Side-chain changes in a minibinder against an archaeal HTH LysR-type protein

The target was an HTH LysR-type domain-containing protein from Archaea, possibly a single domain of it.

Target sequence: MAKLVPRFKIWLENENGEYIIGAGAARILEAIEETNSLKEASKKLGISYKHAWSLIKRAEKAYEIRIVDTRRGGVEKGRTYITSEGRRLLRIFNELQKAVEETVEKKMEELV

Starting binder sequence: GPEQEALMDRVIELLTKAAPKAYAADKEALDTFYGLAERLEKSDDSVEEFQALISLIREAFGQ

Modelled complex:
């Protein structure tokens, strides 16, 4: 008999039901922290540059914050970094993801 | 192709530079910015559409 493996998705919306962040946007933000480049982050994740950029801009519009910013000047011109607001949003998502995952796992153990 | 990819990168660069200007200006500028961002997202990725976007971004934000 095959093993049942539960799966789930979460995402956050604003009060008007507009999408802010899900797993895709969260992984893009993590990759930006590792690469300091949205273009390199998109390559690392195997998604188009346009798609990664658009997801971030939709999140910024819906949540009304700046999530990423670009540093200019010096030898590091054009570097992309996550704002403090972006890090908070990412932390909120990741903590919710973990809490749901733990709850689903515990309930699955009860049902089998 | 290479021309299409270069124009897409240019559109994204211009919009990225426009973002702080839009945030600093007013609601109309911000609405214009997000309208162009949505148009990019929904584009057919043709050279013609990217060229149109470049022209519109330059008209709205001066680059």
């Amino acid at each position: 008999m095959a093993k049942l493996v539960p799966r789930f998705k979460i995402w956050l919306e604003n009060e008007n039901g507009e999408y802010i962040i899900g797993a895709g946007a969260a992984r893009i933000l993590e990759a930006i922290e590792e690469t300091n480049s949205l273009k390199e982050a998109s390559k690392k994740l195997g998604i188009s540059y346009k798609h990664a950029w658009s997801l971030i801009k939709r999140a910024e519009k819906a949540y009304e914050i700046r999530i990423v910013d670009t540093r200019r000047g010096g030898v590091e011109k054009g570097r992309t970094y996550i704002t403090s607001e972006g890090r908070r949003l990412l932390r909120i998502f990741n903590e919710l993801q973990k809490a749901v995952e733990e709850t689903v796992e515990k309930k699955m153990e009860e049902l089998v | 192709g290479p021309e299409q990819e270069a124009l897409m990168d240019r559109v994204i660069e211009l919009l990225t530079k426009a973002a702080p200007k839009a945030y600093a200006a007013d609601k109309e500028a911000l609405d214009t910015f997000y309208g162009l961002a949505e148009r990019l997202e929904k584009s057919d990725d043709s050279v013609e559409e990217f060229q149109a976007l470049i022209s519109l971004i330059r008209e709205a934000f001066g680059q």

All structures and effects on binding described here were predicted rather than measured, and they may be mistaken.

The first variant, I12W/L40W, was predicted to destabilize the complex relative to the starting design. Binder Ile12, in helix 1, had rested against target Tyr49 and Trp53, while Leu40, in helix 2, lay against target Lys50 and Trp53. The tryptophans kept these contacts and reached further, Trp12 to target Leu38 and Lys39 and Trp40 to Tyr49. New hydrogen bonds formed to Tyr49, but the one from binder Thr16 to target Trp53 disappeared, suggesting that the added bulk shifted the helices.

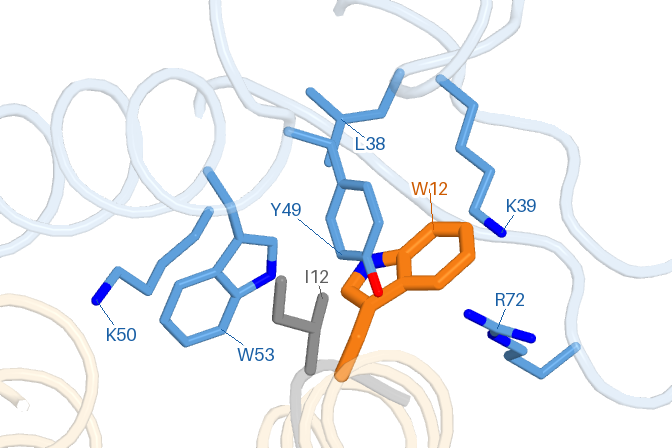
I12W beside target Leu38, Lys39, Tyr49, Lys50, Trp53 and Arg72, with the old side chain gray, the new one orange and the target's residues blue. The close-ups each come from a single predicted structure, whose polar contacts are dashed; the text follows the consensus of the predictions, so the two can differ.

I12L/L15I was predicted to destabilize the complex severely, and the binder could no longer be placed reliably. Both original helix 1 residues had touched target Trp53. Exchanging leucine and isoleucine preserves size and hydrophobicity but moves the branch point, so the fit around this ring may depend on shape.

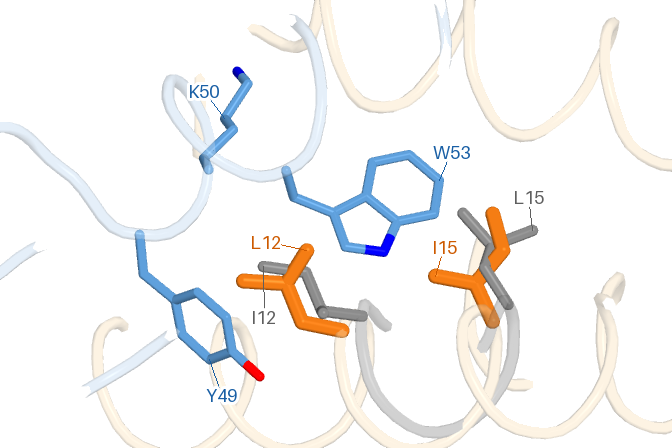
I12L and L15I with target Tyr49, Lys50 and Trp53.

A large predicted destabilization also followed K17L/Y34L. Binder Lys17 had no steady partner, and leucine there only grazed target Arg72. In helix 2, Tyr34 had leaned on target Lys61, which the smaller Leu34 hardly reached. Binder Tyr23 also lost its hydrogen bond to target Glu60, and Phe33 its contact with target Lys57, so this end of the interface appeared to loosen.

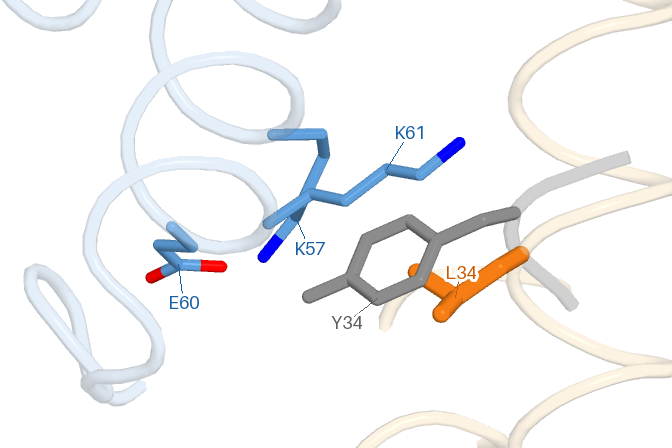
Y34L with target Lys57, Glu60 and Lys61.

Y23Q/E41I was predicted to be strongly destabilizing and left the binding mode uncertain. Binder Tyr23 had hydrogen-bonded to target Glu60 and lain against Arg66. Binder Glu41, in helix 2, had touched target Ser54 and formed a salt bridge with Arg58. Glutamine lacks the flat ring and isoleucine cannot pair with a charge, so either loss could have mattered.

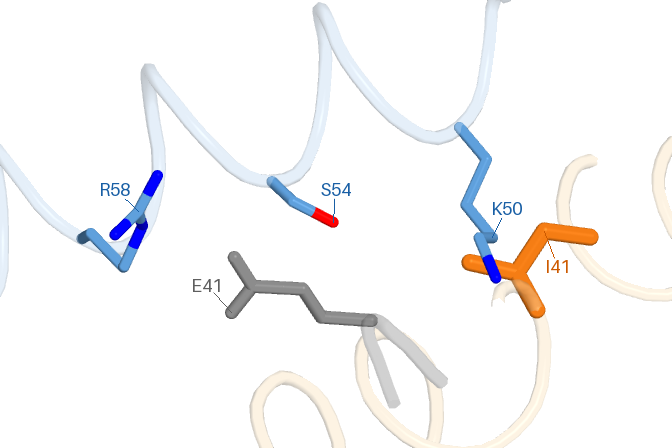
E41I, laid onto the earlier design's pose, with target Lys50, Ser54 and Arg58.

With I12M/Y34K, predicted stability again fell sharply, and no dependable arrangement of the two chains emerged. Methionine replaced a compact, branched side chain with a flexible one beside target Tyr49 and Trp53. Lysine at binder position 34 put a positive charge where a ring had met target Lys61, making repulsion a plausible contributor.

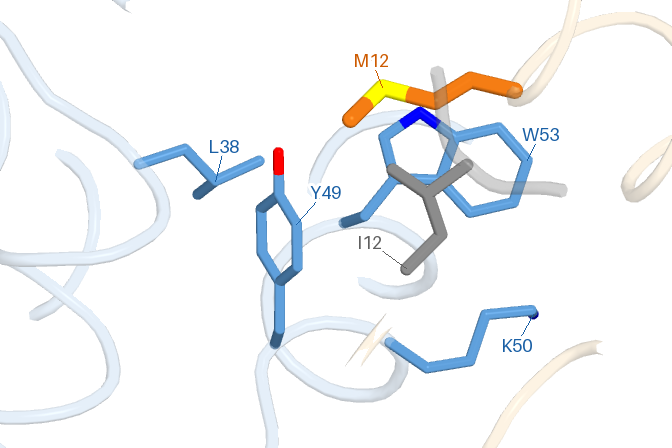
I12M with target Leu38, Tyr49, Lys50 and Trp53.

L15I/A37L was predicted to destabilize the complex greatly, leaving the binder's position unresolved. Binder Leu15 and Ala37 had contacted target Trp53 from different helices. An alanine that already touches a large ring may leave little room for leucine. However, L15I had also appeared in an earlier strongly destabilized variant, so crowding at position 37 was not established as the cause.

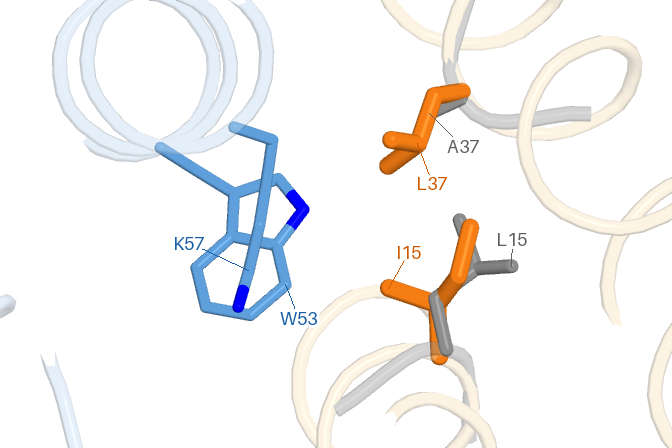
A37L and L15I with target Trp53 and Lys57.

The helix 2 pair F33M/E41D brought another large predicted destabilization, with no trustworthy model of the interface. Binder Phe33 had lain against target Trp53 and Lys57, and methionine removed its aromatic face. Aspartate preserved the charge of binder Glu41 but is one methylene shorter, which may have hindered pairing with target Arg58.

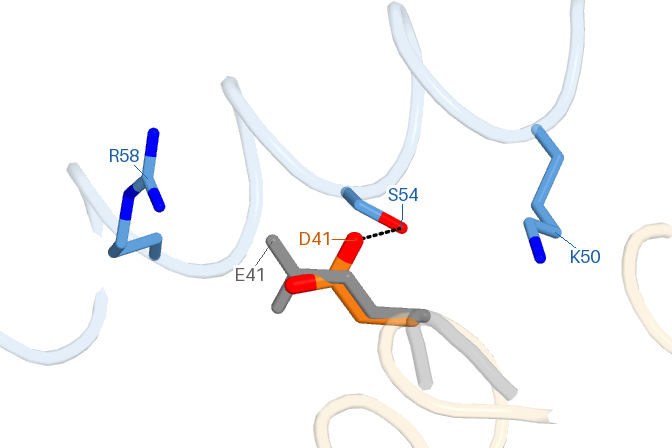
E41D with target Lys50, Ser54 and Arg58.

Y23D/L40W was predicted to destabilize the complex substantially. Binder Asp23 formed a salt bridge with target Arg66 but lost the tyrosine's hydrogen bond to Glu60, while Trp40 retained the leucine's contacts with target Lys50 and Trp53. Binder Tyr34 gained a hydrogen bond to Arg66, but Asp9 and Phe33 lost their packing against target Tyr49 and Lys57, respectively. The new polar contacts apparently did not offset a poorer fit.

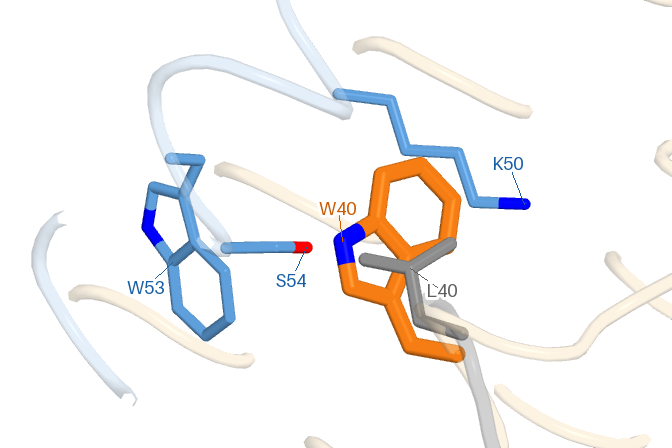
L40W with target Lys50, Trp53 and Ser54.

For L40A/S43D, the prediction was a far less stable complex with no well-defined geometry. Binder Ser43, in the loop after helix 2, had joined the backbones of Leu40 and Glu41 in hydrogen-bonding to target Lys50, and nearby binder Asp45 supplied a salt bridge. Another carboxylate might seem suited to that lysine, but it may have disturbed the existing arrangement. Alanine also removed much of the nonpolar surface that Leu40 had offered to Lys50 and Trp53.

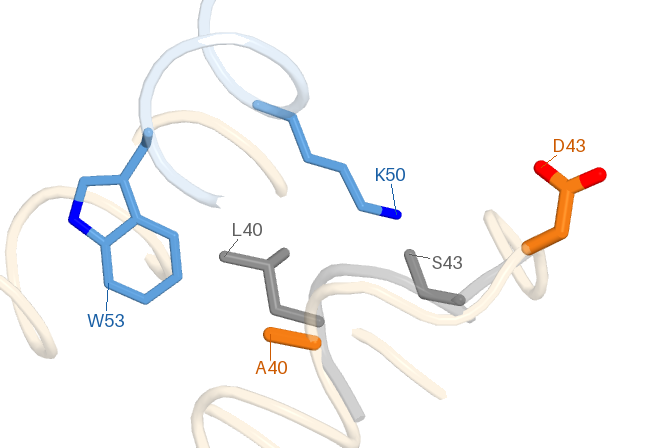
L40A and S43D with target Lys50 and Trp53.

Y34E/S43Q was likewise predicted to destabilize the complex heavily. Binder Glu34 still touched target Lys61 but formed no salt bridge, despite the opposite charges. Gln43 lost the serine's hydrogen bonds and only brushed target Lys50, suggesting that a longer side chain fitted this loop poorly. Packing against target Lys57 and Arg58 was also reduced.

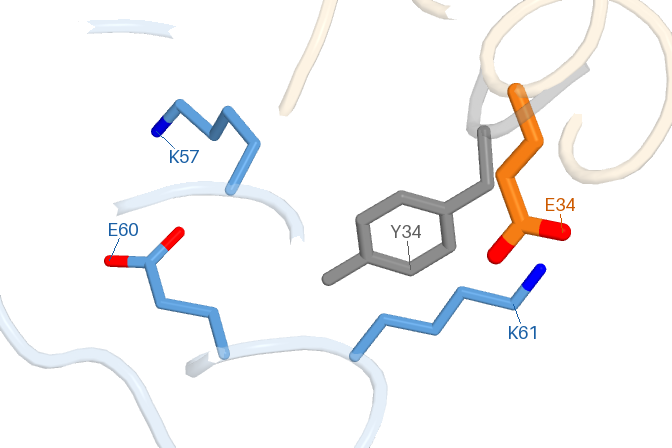
Y34E with target Lys57, Glu60 and Lys61.

Y23R/Y34W gave a steep predicted loss of stability, and the binder had no reliable placement. Arginine at binder position 23 introduced a positive charge where tyrosine had touched target Arg66, which could be repulsive. Tryptophan enlarged the ring facing target Lys61, but its own effect could not be separated. The starting design remained the best design so far.

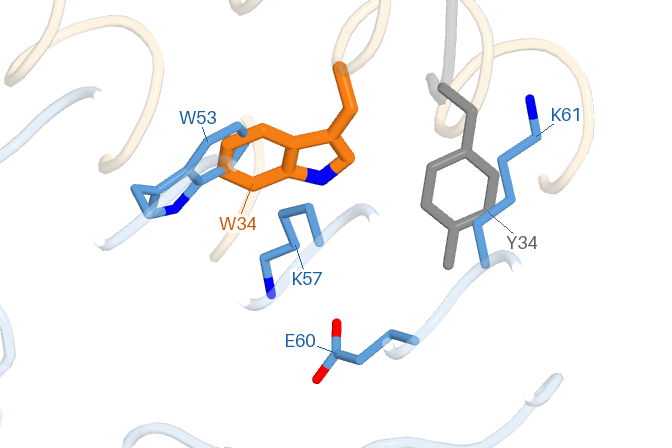
Y34W, laid onto the earlier design's pose, with target Trp53, Lys57, Glu60 and Lys61.

P20D/Y34W was predicted to stabilize the complex and was carried forward as the best design so far. Binder Pro20, in helix 1, had made no steady contact, whereas Asp20 formed salt bridges with Arg66 and Arg72 in the target's loops. Trp34 spread across target Lys57, Glu60 and Lys61, where tyrosine had reached only Lys61; a broad ring suits the hydrocarbon stems of these charged residues. Binder Met8 and Asp45 also settled against target Lys50.

These gains apparently outweighed the loss of the hydrogen bond from binder Tyr23 to Glu60, and of the packing of binder Phe33 and Glu41 against Lys57 and Arg58. Neither change was tested alone, although the contrast with Y23R/Y34W showed that the outcome with Trp34 depended on the accompanying change.

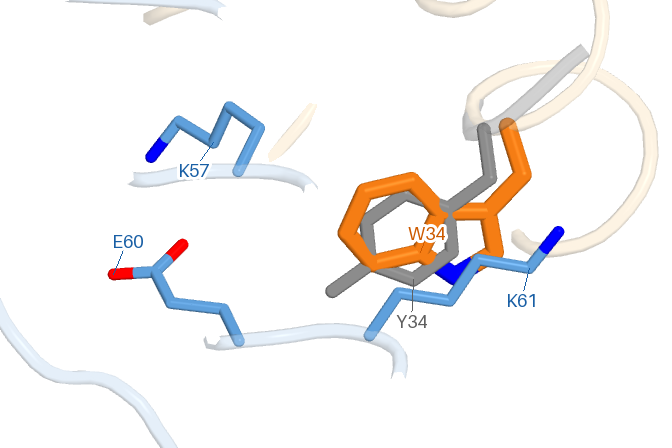
Y34W with target Lys57, Glu60 and Lys61.

Added to this design, A37Q/L40M was predicted to destabilize the complex and was not kept. Binder Gln37 still touched target Trp53, Met40 preserved the leucine's contacts with Lys50 and Trp53, and Glu41 regained its packing against target Arg58. The contacts therefore did not explain the result, although a polar amide may be a poor neighbor for the tryptophan ring.

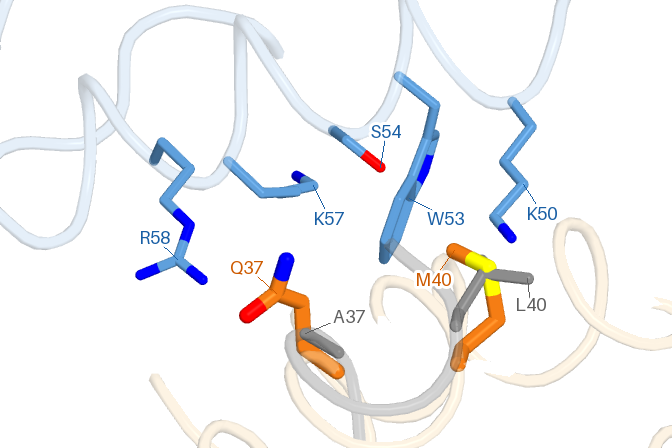
L40M and A37Q with target Lys50, Trp53, Ser54, Lys57 and Arg58.

M8H/F33D was predicted to leave the complex far less stable than the best design so far, and its structure was uncertain. Histidine replaced the flexible binder Met8 that had lain along target Lys50. Aspartate replaced binder Phe33 beside target Trp53, where exchanging a ring for a charge would be expected to cost hydrophobic contact.

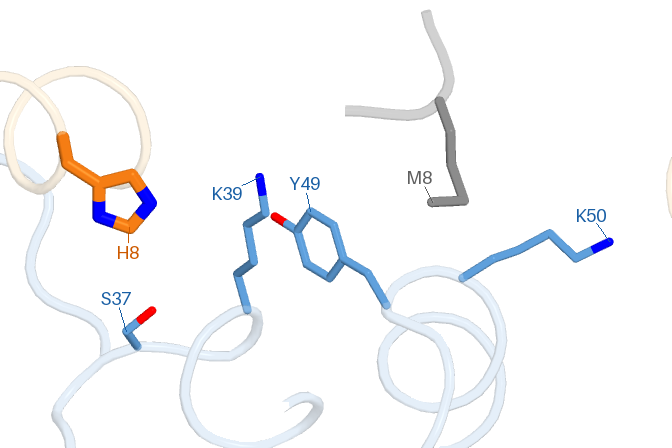
M8H, laid onto the earlier design's pose, with target Ser37, Lys39, Tyr49 and Lys50.

A large predicted destabilization accompanied L15F/L40I. Binder Phe15 kept the contact with target Trp53 and extended to Lys57, while Ile40 kept its backbone hydrogen bond to target Lys50 but no longer lay against it. Binder Thr16 and Phe33 both lost their interactions with Trp53, and Asp9 its packing against target Tyr49. The reshaped side chains may have displaced their neighbors, even though both remained hydrophobic.

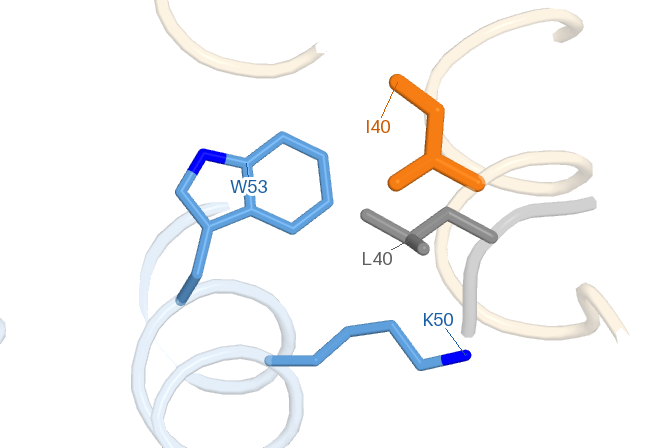
L40I with target Lys50 and Trp53.

I12D/W34Y was predicted to destabilize the complex drastically, and no binding mode could be assigned with confidence. Aspartate put a charge where binder Ile12 had met the rings of target Tyr49 and Trp53, probably an unfavorable setting for it. The return to tyrosine also gave up the broader ring at position 34, so the loss could not be attributed to Asp12 alone.

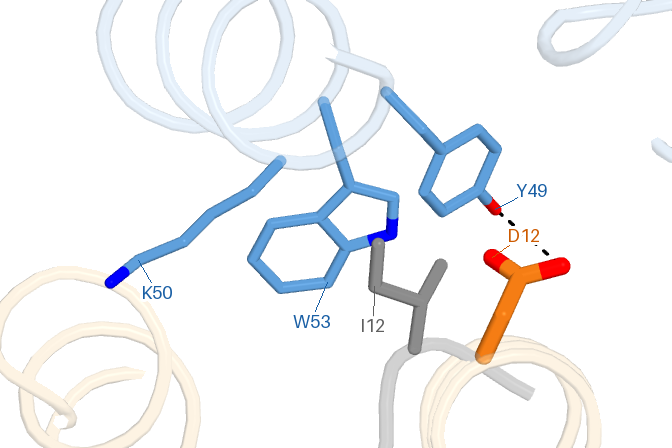
I12D with target Tyr49, Lys50 and Trp53.

A19Q/T32A was predicted to stabilize the complex relative to the best design so far and was retained. Binder Ala19, in helix 1, had no steady target contact. The longer Gln19 hydrogen-bonded to target Lys57 and Glu60 and rested against Lys57 and Arg66. An amide can both accept and donate hydrogen bonds, which suits neighbors of opposite charge. Binder position 32, in helix 2, made no steady contact before or after, so the contacts pointed to Gln19, although no variant isolated it.

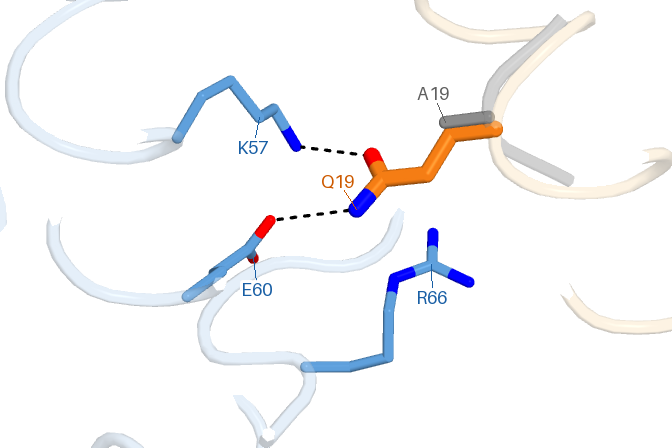
A19Q with target Lys57, Glu60 and Arg66.

This last variant was the best overall. It carried A19Q/P20D/T32A/Y34W and was predicted to form a more stable complex than the starting design, with a confidently modelled interface.

Final binder sequence: GPEQEALMDRVIELLTKAQDKAYAADKEALDAFWGLAERLEKSDDSVEEFQALISLIREAFGQ

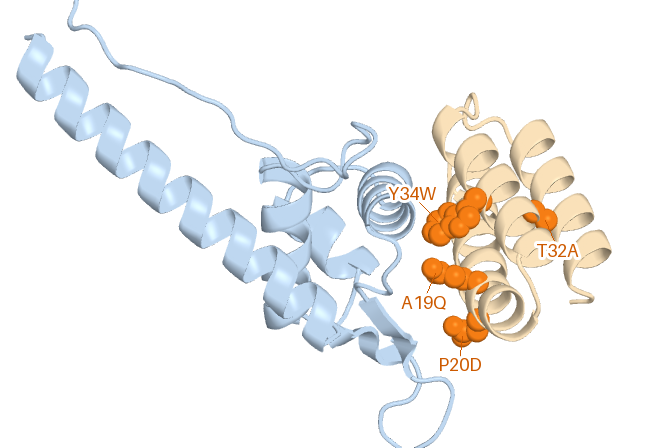
The whole final complex, with the target pale blue, the binder pale orange and the side chains that differ from the start as orange spheres.

Overall, the predictions favored a closely fitted nonpolar surface around target Tyr49 and Trp53, provided by binder Ile12, Leu15, Phe33, Ala37 and Leu40, with Thr16 hydrogen-bonding to Trp53. They favored keeping the setting of target Lys50, namely Met8, the backbone at positions 40 and 41, the small Ser43 and the acidic Asp45. Binder Asp9 and Glu41 supplied salt bridges to target Lys39 and Arg58, and Tyr23 lay against target Arg66.

The predicted gains came at the charged edge of the site, from variants with a broad aromatic ring at binder position 34, an amide at 19 between target Lys57 and Glu60, and an acid at 20 facing target Arg66 and Arg72, though that acid also sat near the like-charged target Asp69. The predictions disfavored variants that enlarged, shrank, rebranched or charged the residues around Trp53, replaced Tyr23, Glu41 or Ser43, or put a positive charge near target Lys61 or Arg66. Because every variant combined two changes, these preferences remained inferences at any single position.